A phenylalanine on a glycine-rich loop is the landmark of this site on a bacterial DUF1579 domain-containing protein. The site also takes in tryptophans on the target's strands, several valines and a cluster of charged side chains. The binder is a nanobody of 116 residues.

Target sequence: MNIAQLLRTTMAAAAVVSTLGMVPSAGAATTTAAPTASDRLNEPGPEAQALARRVGAWDGPGAAPVTVTGLIAQRRMIGPMLEEILSPGPDATVPPFSRADYLTFSRIEGRWQYMSMDSRVPLGLMPAWSLDADPEQRIFVSFQPFATPGTGFAGPVATGQMWRMEQVISRLDADHEQKDQYFTPAGDAPVKWLGKRYSYTRRR

Starting nanobody: QLQLVESGGGLVQAGGSMRLSCAASGTIDGLVMGWHRQAPGKQRELVAKILFSRTEYDDSVKGRFTISRDNTKNTVYLQMNSLKVEDTAVYYCAAFDFLEDYRPYWGQGTQVTVSS

The two are predicted to dock like this:
Amino acid sequence: MNIAQLLRTTMAAAAVVSTLGMVPSAGAATTTAAPTASDRLNEPGPEAQALARRVGAWDGPGAAPVTVTGLIAQRRMIGPMLEEILSPGPDATVPPFSRADYLTFSRIEGRWQYMSMDSRVPLGLMPAWSLDADPEQRIFVSFQPFATPGTGFAGPVATGQMWRMEQVISRLDADHEQKDQYFTPAGDAPVKWLGKRYSYTRRR
Amino acid sequence: QLQLVESGGGLVQAGGSMRLSCAASGTIDGLVMGWHRQAPGKQRELVAKILFSRTEYDDSVKGRFTISRDNTKNTVYLQMNSLKVEDTAVYYCAAFDFLEDYRPYWGQGTQVTVSS
């Protein structure tokens, strides 16, 4: 009788060809104590490892359609979650602001979660969830629908309009990423409009 | 910085038509583009706005003016029909992001004069 059987560890029978010597190829799992259900849910996985590769400082984003230069994104891990703080650097020509974005894979839900907050936009917390993801290439998130707040220049054309927003987070290579935001106005034909493109370049 | 350049203004008879153009130095895809006008001694006022496929007009120009955009040319147009003397003003192109409350970008303006 072996303890791994009590943990429902499915030692791959195909990988176990000989007695004793080959089964321990997964022997890192035979620790001094079994993890709790909570420990297993909080264990870093390949998703958190993919996010950890994005840590650091990034020049960005040159947001289309309005190109703003001198913005800096600072990224760090908070447990399995990637935090990004975007703000003007010393050379930026825009007024001060702060934007926070959080991205994580929820092992309880089995999907990606995203949260955005921007001091320039009075929409509060803007949550999103994944529809489809390959964390080494692209992560697709769909935001909770929102209404455009009134601004002087937004006026009635945008004020109170309900929107769906989808964001595609693309890893182009180790040093280049892109976030594309697509908008679909409620009541219009279901055409997605590219409204913003953020381009990130890793700082060295 | 984004630059906006208006053209197409001039002198026109009442009842006539005129088309204004606003060429942007960069992409206008996600911008609220608009036309404003300022008559002598008056405040600058909104004439028309466009965001994606949605348009909005001041009541005084509905049915006479049409705003449109060509994103491949980064250009916004104002077609003005059935012009009236009270349409005489300097017309300004404006652009801003509809979610981020940045200061708007303004063109230098183009004069439209409607003679009776």

Every structure and every effect on binding described here is computed rather than measured.

At the start, the binder's CDR1 loop lies against target A64, P65 and V66. CDR2 meets target V157, Q161 and W163, while CDR3 reaches from the landmark phenylalanine, target F153, to the target's charged R120 and K196. All mutations are in the binder.

Is D101->E predicted to raise, lower or preserve binding to the target? It preserves it, and the starting design stays. Binder D101 has no stable partner, whereas the longer glutamate forms salt bridges with target R120 and K196 and a hydrogen bond to Y198. It also approaches the target's negative D118, which may cancel the benefit.

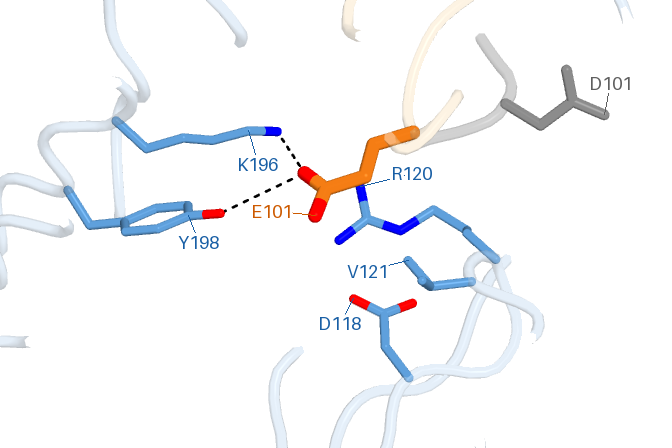
D101->E, with the old side chain gray, the new one orange, and target D118, R120, V121, K196 and Y198 blue. In every panel, a dashed line is a polar contact in that particular model; the discussion ignores those that don't recur across predictions.

Would the K49->S + S53->I + F96->I variant bind better or worse than the best design so far? Neither: it is predicted to bind about the same and is set aside. S49 gives up lysine's hydrogen bond to the backbone of target F153. Meanwhile I53 settles against target P185, D188 and W193, and I96 touches target F153 and A154. Added packing may balance lost hydrogen bonding.

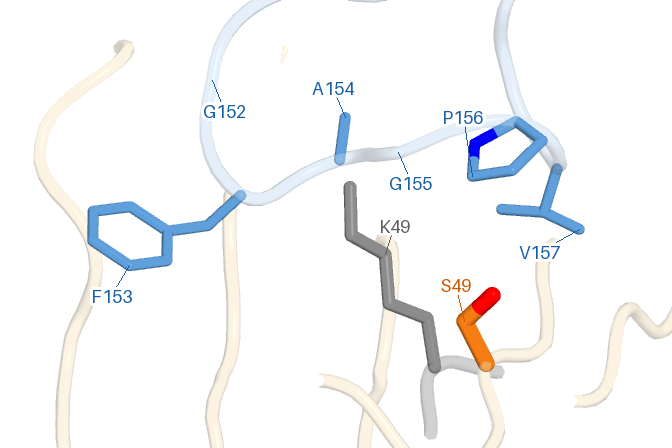
K49->S beside the target loop from G152 to V157.

Is the R54->Y + E56->Y + F98->E variant likely to gain or lose affinity? It is predicted to lose affinity and is dropped. Binder R54 and E56 normally hydrogen-bond to target Q161 and the V157 backbone, and binder F98 rests against target W163 and F183. The variant cannot be placed reliably, so its contacts are unknown. A charge among those aromatic rings is plausibly costly, but no single mutation can be blamed.

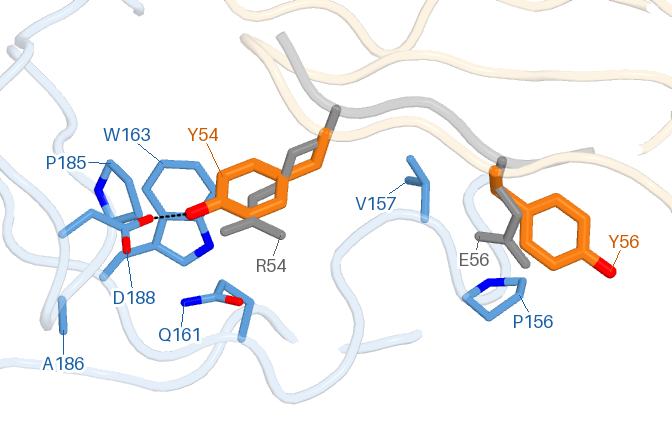
R54->Y + E56->Y, with target residues including P156, V157 and Q161.

Does S53->K raise, lower or preserve predicted binding? It preserves it, and the starting design remains. Serine only grazes target D188 and W193, and lysine finds no lasting partner, despite the negative charge on D188. An opposite charge nearby does not guarantee a salt bridge.

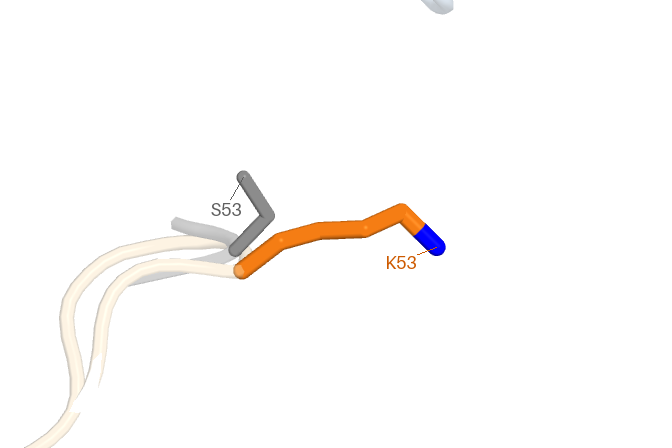
S53->K, with the old binder laid onto the new pose and no target residue close enough to draw.

Would F98->S + Y102->L + P104->G bind better or worse than the best design so far? Worse, by prediction, so it is discarded. The original side chains support CDR3 in different places: F98 on target W163 and F183, Y102 on target V68, V94 and R120, and P104 on target F153. No trustworthy pose emerges for the variant. Removing aromatic surface while swapping rigid proline for flexible glycine may leave the loop poorly anchored.

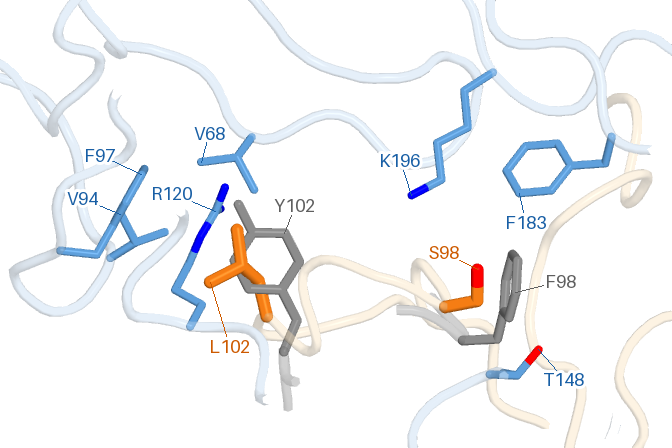
F98->S + Y102->L, with target residues including V68, V94, R120 and F183.

Is D29->I + Y102->F likely to gain or lose affinity? It is predicted to gain, and becomes the best design so far. Binder D29 only brushes target L194, whereas isoleucine lies against target W193, a good match of nonpolar surfaces. F102 loses tyrosine's hydrogen bond to target R120 but still touches that residue, along with target V121. The new tryptophan contact is an appealing explanation, although the two mutations cannot be separated here.

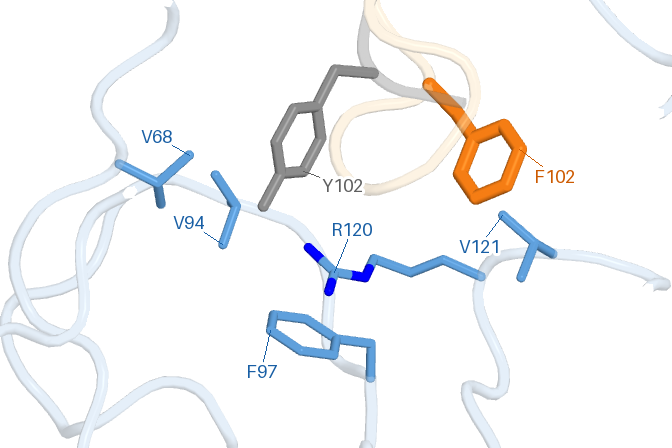
Y102->F among target V68, V94, F97, R120 and V121.

Is F52->V + S53->D + D97->Y expected to raise, lower or preserve binding? It raises it, and all three mutations are carried forward. V52 keeps phenylalanine's contacts with target W163 and P185 and adds Q161. Y97 trades a salt bridge to target K196 for packing against target P65, W193 and K196, plus a hydrogen bond to the G195 backbone. Position 53, previously unengaged, now holds a negative charge near target D188. The broader packing may outweigh that repulsion.

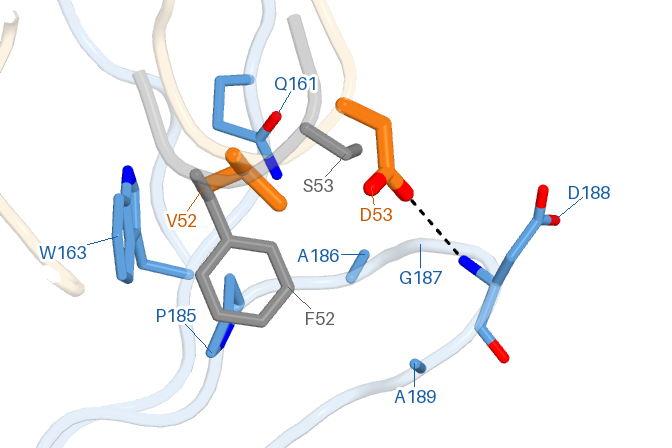
F52->V + S53->D, with target residues including Q161, W163, P185 and D188.

Would G30->M + R54->I + D101->V bind better or worse than the best design so far? It is modelled to bind worse and is not kept. Two largely idle positions gain partners: M30 reaches target W163, F183 and G195, and V101 meets target T151 and the F153 backbone. I54 touches target A158 and Q161 but cannot replace arginine's hydrogen bonds to the T159 and G160 backbone. Those bonds may matter more than the added nonpolar contact.

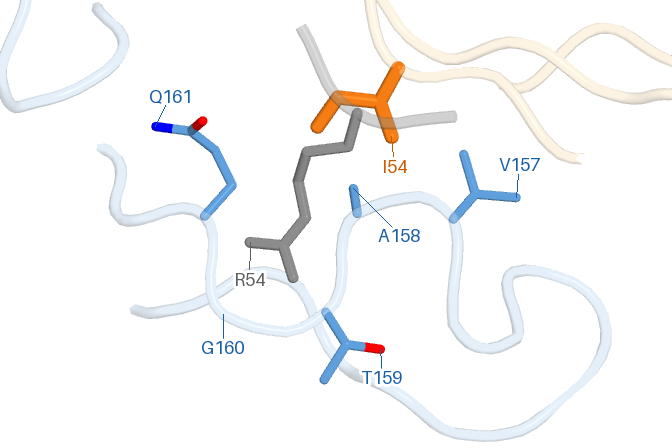
R54->I beside the target stretch from V157 to Q161.

Is I29->S + F102->R likely to gain or lose affinity? A large loss is predicted, and the pair is rejected. In the best design so far, I29 leans on target W193, and F102 sits among target V68, V94, P95 and R120. The variant has no dependable pose, but both mutations put polar groups where nonpolar ones made contact, which could explain the loss.

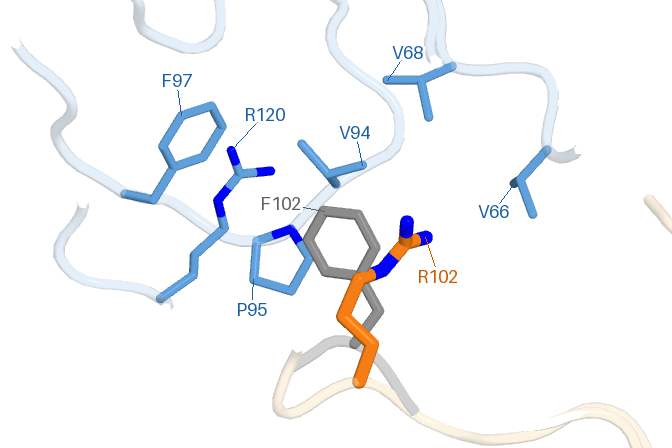
F102->R, with target residues including V68, V94, P95 and R120.

Does D53->N + E100->D + P104->W raise, lower or preserve computed binding? It lowers it, so nothing is carried forward. N53 removes the repulsion with target D188. D100 exchanges a salt bridge to target K196 for bridges to target R99 and R120, while nearing the negative D118. W104 loses proline's contact with target F153, which also loses its contact with binder H36 and its hydrogen bond to binder K49. A looser hold on F153 is a plausible cause.

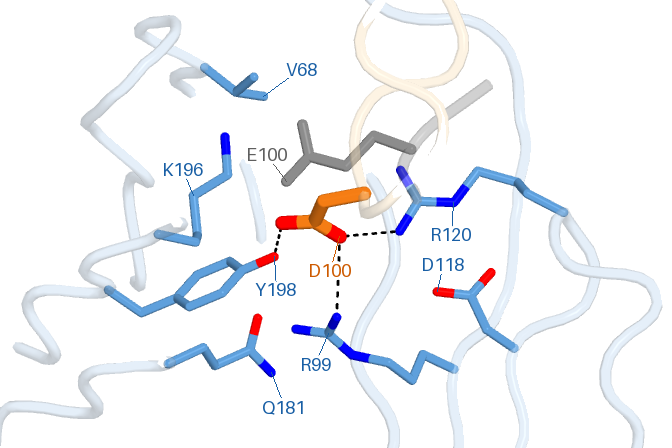
E100->D, with target residues including R99, D118, R120, K196 and Y198.

Would E56->Y + F102->D bind better or worse than the best design so far? The prediction is worse, and the design stays unchanged. Y56 still touches target P156 and V157 but lacks glutamate's hydrogen bond to the V157 backbone. D102 loses all of phenylalanine's steady contacts, perhaps because a carboxylate suits the target's valines and proline poorly. Either change could contribute.

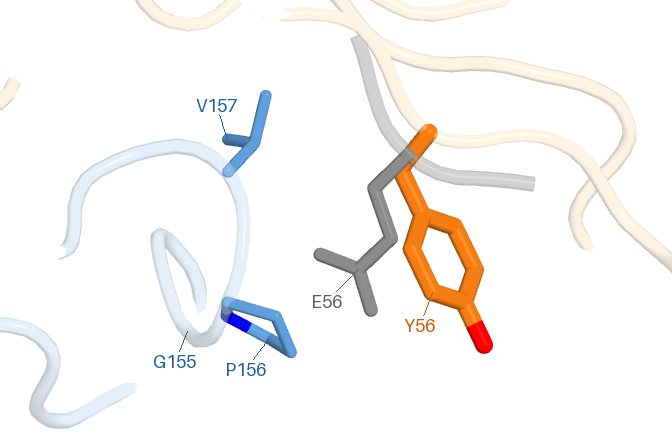
E56->Y beside target G155, P156 and V157.

Is F96->A + F102->G likely to gain or lose affinity? Probably neither: predicted affinity holds, and the pair is not adopted. A96 keeps contact with target F153 but not A154, and G102 leaves the patch around target V68 and V94 without its aromatic partner. Elsewhere, binder K49 gains a hydrogen bond to the target G155 backbone, and binder L51 reaches target W163. Either both rings are dispensable or one mutation offsets the other.

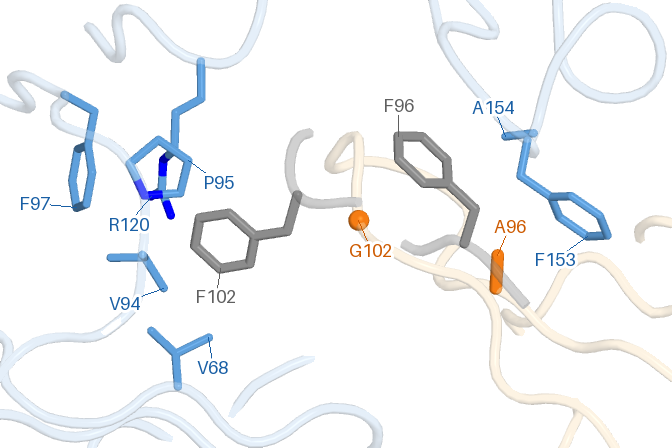
F96->A + F102->G, with target residues including V68, V94, F153 and A154.

Is V52->F + T55->M + L99->E predicted to raise, lower or preserve binding? It lowers it sharply and is discarded. F52 retains target W163 and P185 but loses Q161, and position 55 only skims target V157 with either side chain. E99 gives up leucine's contact with target F183 and merely grazes V121. Replacing a nonpolar contact with a charge may be costly, though this trial does not isolate that effect.

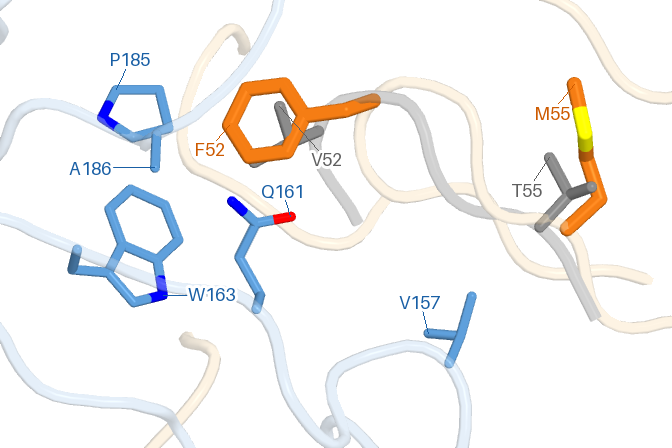
V52->F + T55->M, with target V157, Q161, W163, P185 and A186.

Would D53->Y + E56->D + A94->I bind better or worse than the best design so far? It is expected to bind worse and is left behind. Y53 removes the like charge near target D188 but makes little contact. The shorter D56 still touches target V157, yet loses the backbone hydrogen bond there and the contact with P156. Binder I94 lacks alanine's contact with target F153, and binder H36 loses its own. Together these changes suggest a poorer fit to that target loop.

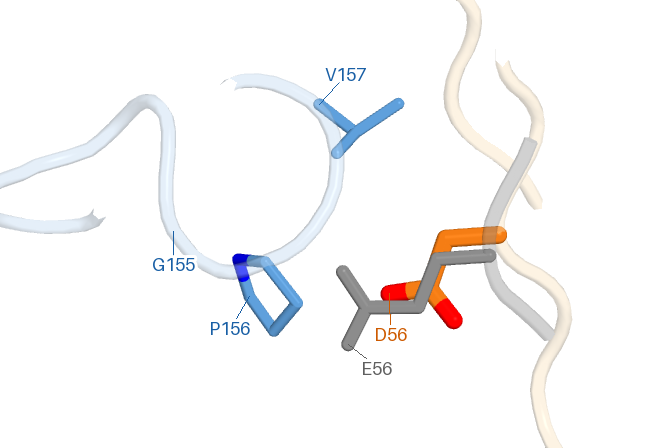
E56->D beside target G155, P156 and V157.

Is I29->W likely to gain or lose affinity? Neither, as modelled affinity stays about level, so isoleucine remains. Tryptophan keeps the contact with target W193, adds P185 and V191, and hydrogen-bonds to the V191 backbone, while binder Y97 loses target P65. The extra contacts bring no clear benefit, so a moderately sized nonpolar side chain may be enough here.

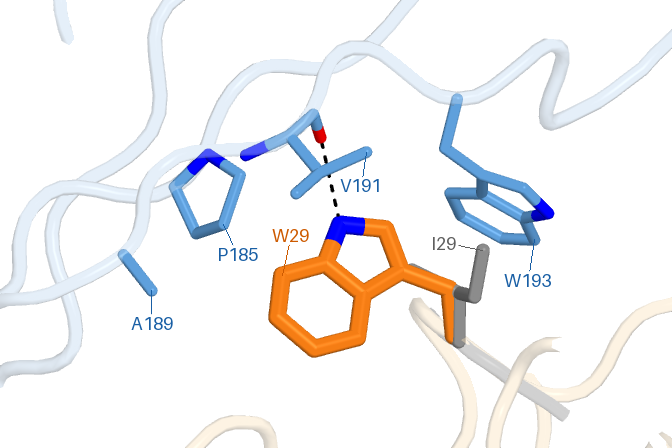
I29->W, with target P185, A189, V191 and W193.

Does T27->R + G30->L + L51->W raise, lower or preserve predicted binding? It lowers it greatly and is rejected. R27, like the threonine before it, hardly engages. L30 reaches target W163, F183 and G195 where glycine made little contact, and W51 adds target T148, V157 and W163 to leucine's partners, A158 and Q161. However, binder V52 loses target P185, and binder E56 loses target P156. The added bulk may displace CDR2, but the contacts do not explain so large a loss.

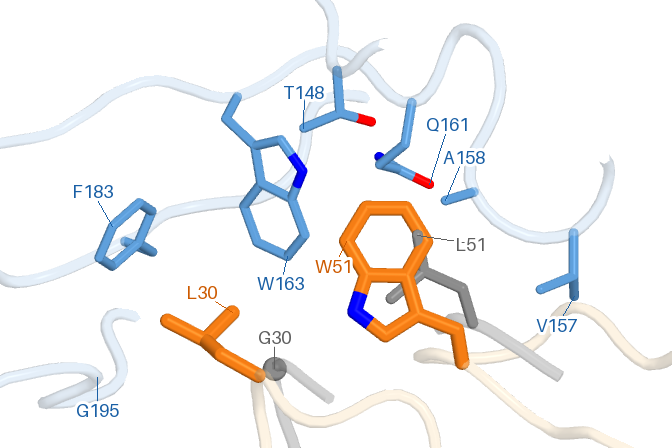
G30->L + L51->W, with target residues including V157, Q161, W163 and F183.

Would F102->R alone bind better or worse than the best design so far? Far worse, by prediction, so phenylalanine stays. Its ring rests among target V68, V94, P95 and R120, whereas arginine only brushes target V66 and V68. A positive charge probably suits neither the nonpolar patch nor the neighbouring target R120. This mutation could by itself account for the earlier result with I29->S + F102->R.

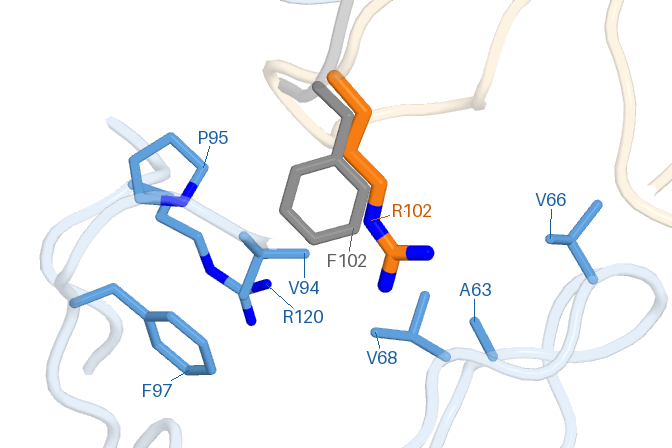
F102->R, with target residues including V66, V68, V94 and R120.

Is F96->S likely to gain or lose affinity? It is predicted to gain, and is kept. Serine still touches target F153, gives up A154, and is accompanied by a new contact between binder L51 and target W163. That contact also appears with F96->A + F102->G, so a small residue at 96 may let the binder seat better, and may have masked a cost of G102 in that pair.

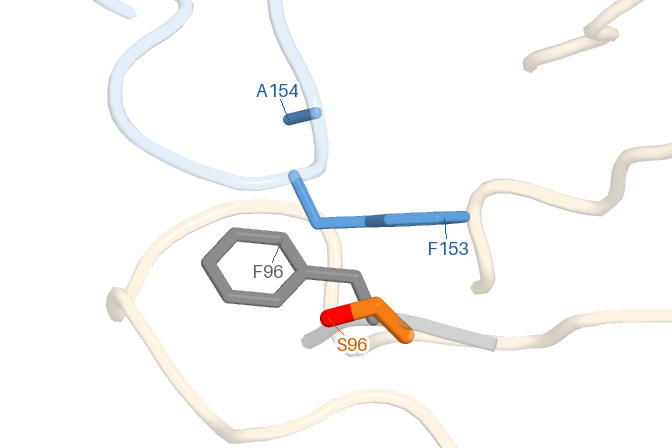
F96->S beside target F153 and A154.

The best design overall carries D29->I + F52->V + S53->D + F96->S + D97->Y + Y102->F. It is predicted to bind far better than the start, with moderate confidence in the modelled interface.

Final nanobody: QLQLVESGGGLVQAGGSMRLSCAASGTIIGLVMGWHRQAPGKQRELVAKILVDRTEYDDSVKGRFTISRDNTKNTVYLQMNSLKVEDTAVYYCAASYFLEDFRPYWGQGTQVTVSS

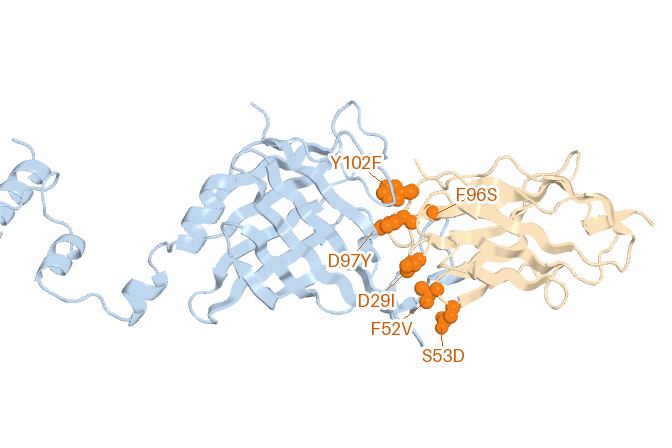
The whole final complex, with the target pale blue, the binder pale orange, and side chains that differ from the start as orange spheres.

The predictions favor a binder that surrounds target F153 without crowding it, using V32, H36, K49, A94, P104 and a small side chain such as serine at 96. Further along that target loop, they favor long polar side chains, binder R54 and E56, that can hydrogen-bond to its backbone. Over target W163, F183 and W193, they favor nonpolar or aromatic residues: binder I29, L51, V52, Y97 and F98. Binder E100 complements target R120 and K196, and phenylalanine at 102 suits the target's valine patch.

The clearest thing to avoid is arginine at binder position 102. With less certainty, because the mutations come in groups, the predictions also disfavor acidic residues at 98, 99 and 102, extra bulk at 30, 51, 94 and 104, and replacements at 54 or 56 that give up hydrogen bonds to the target backbone. They favor side chains matched in size and chemistry to each patch over simply adding contacts.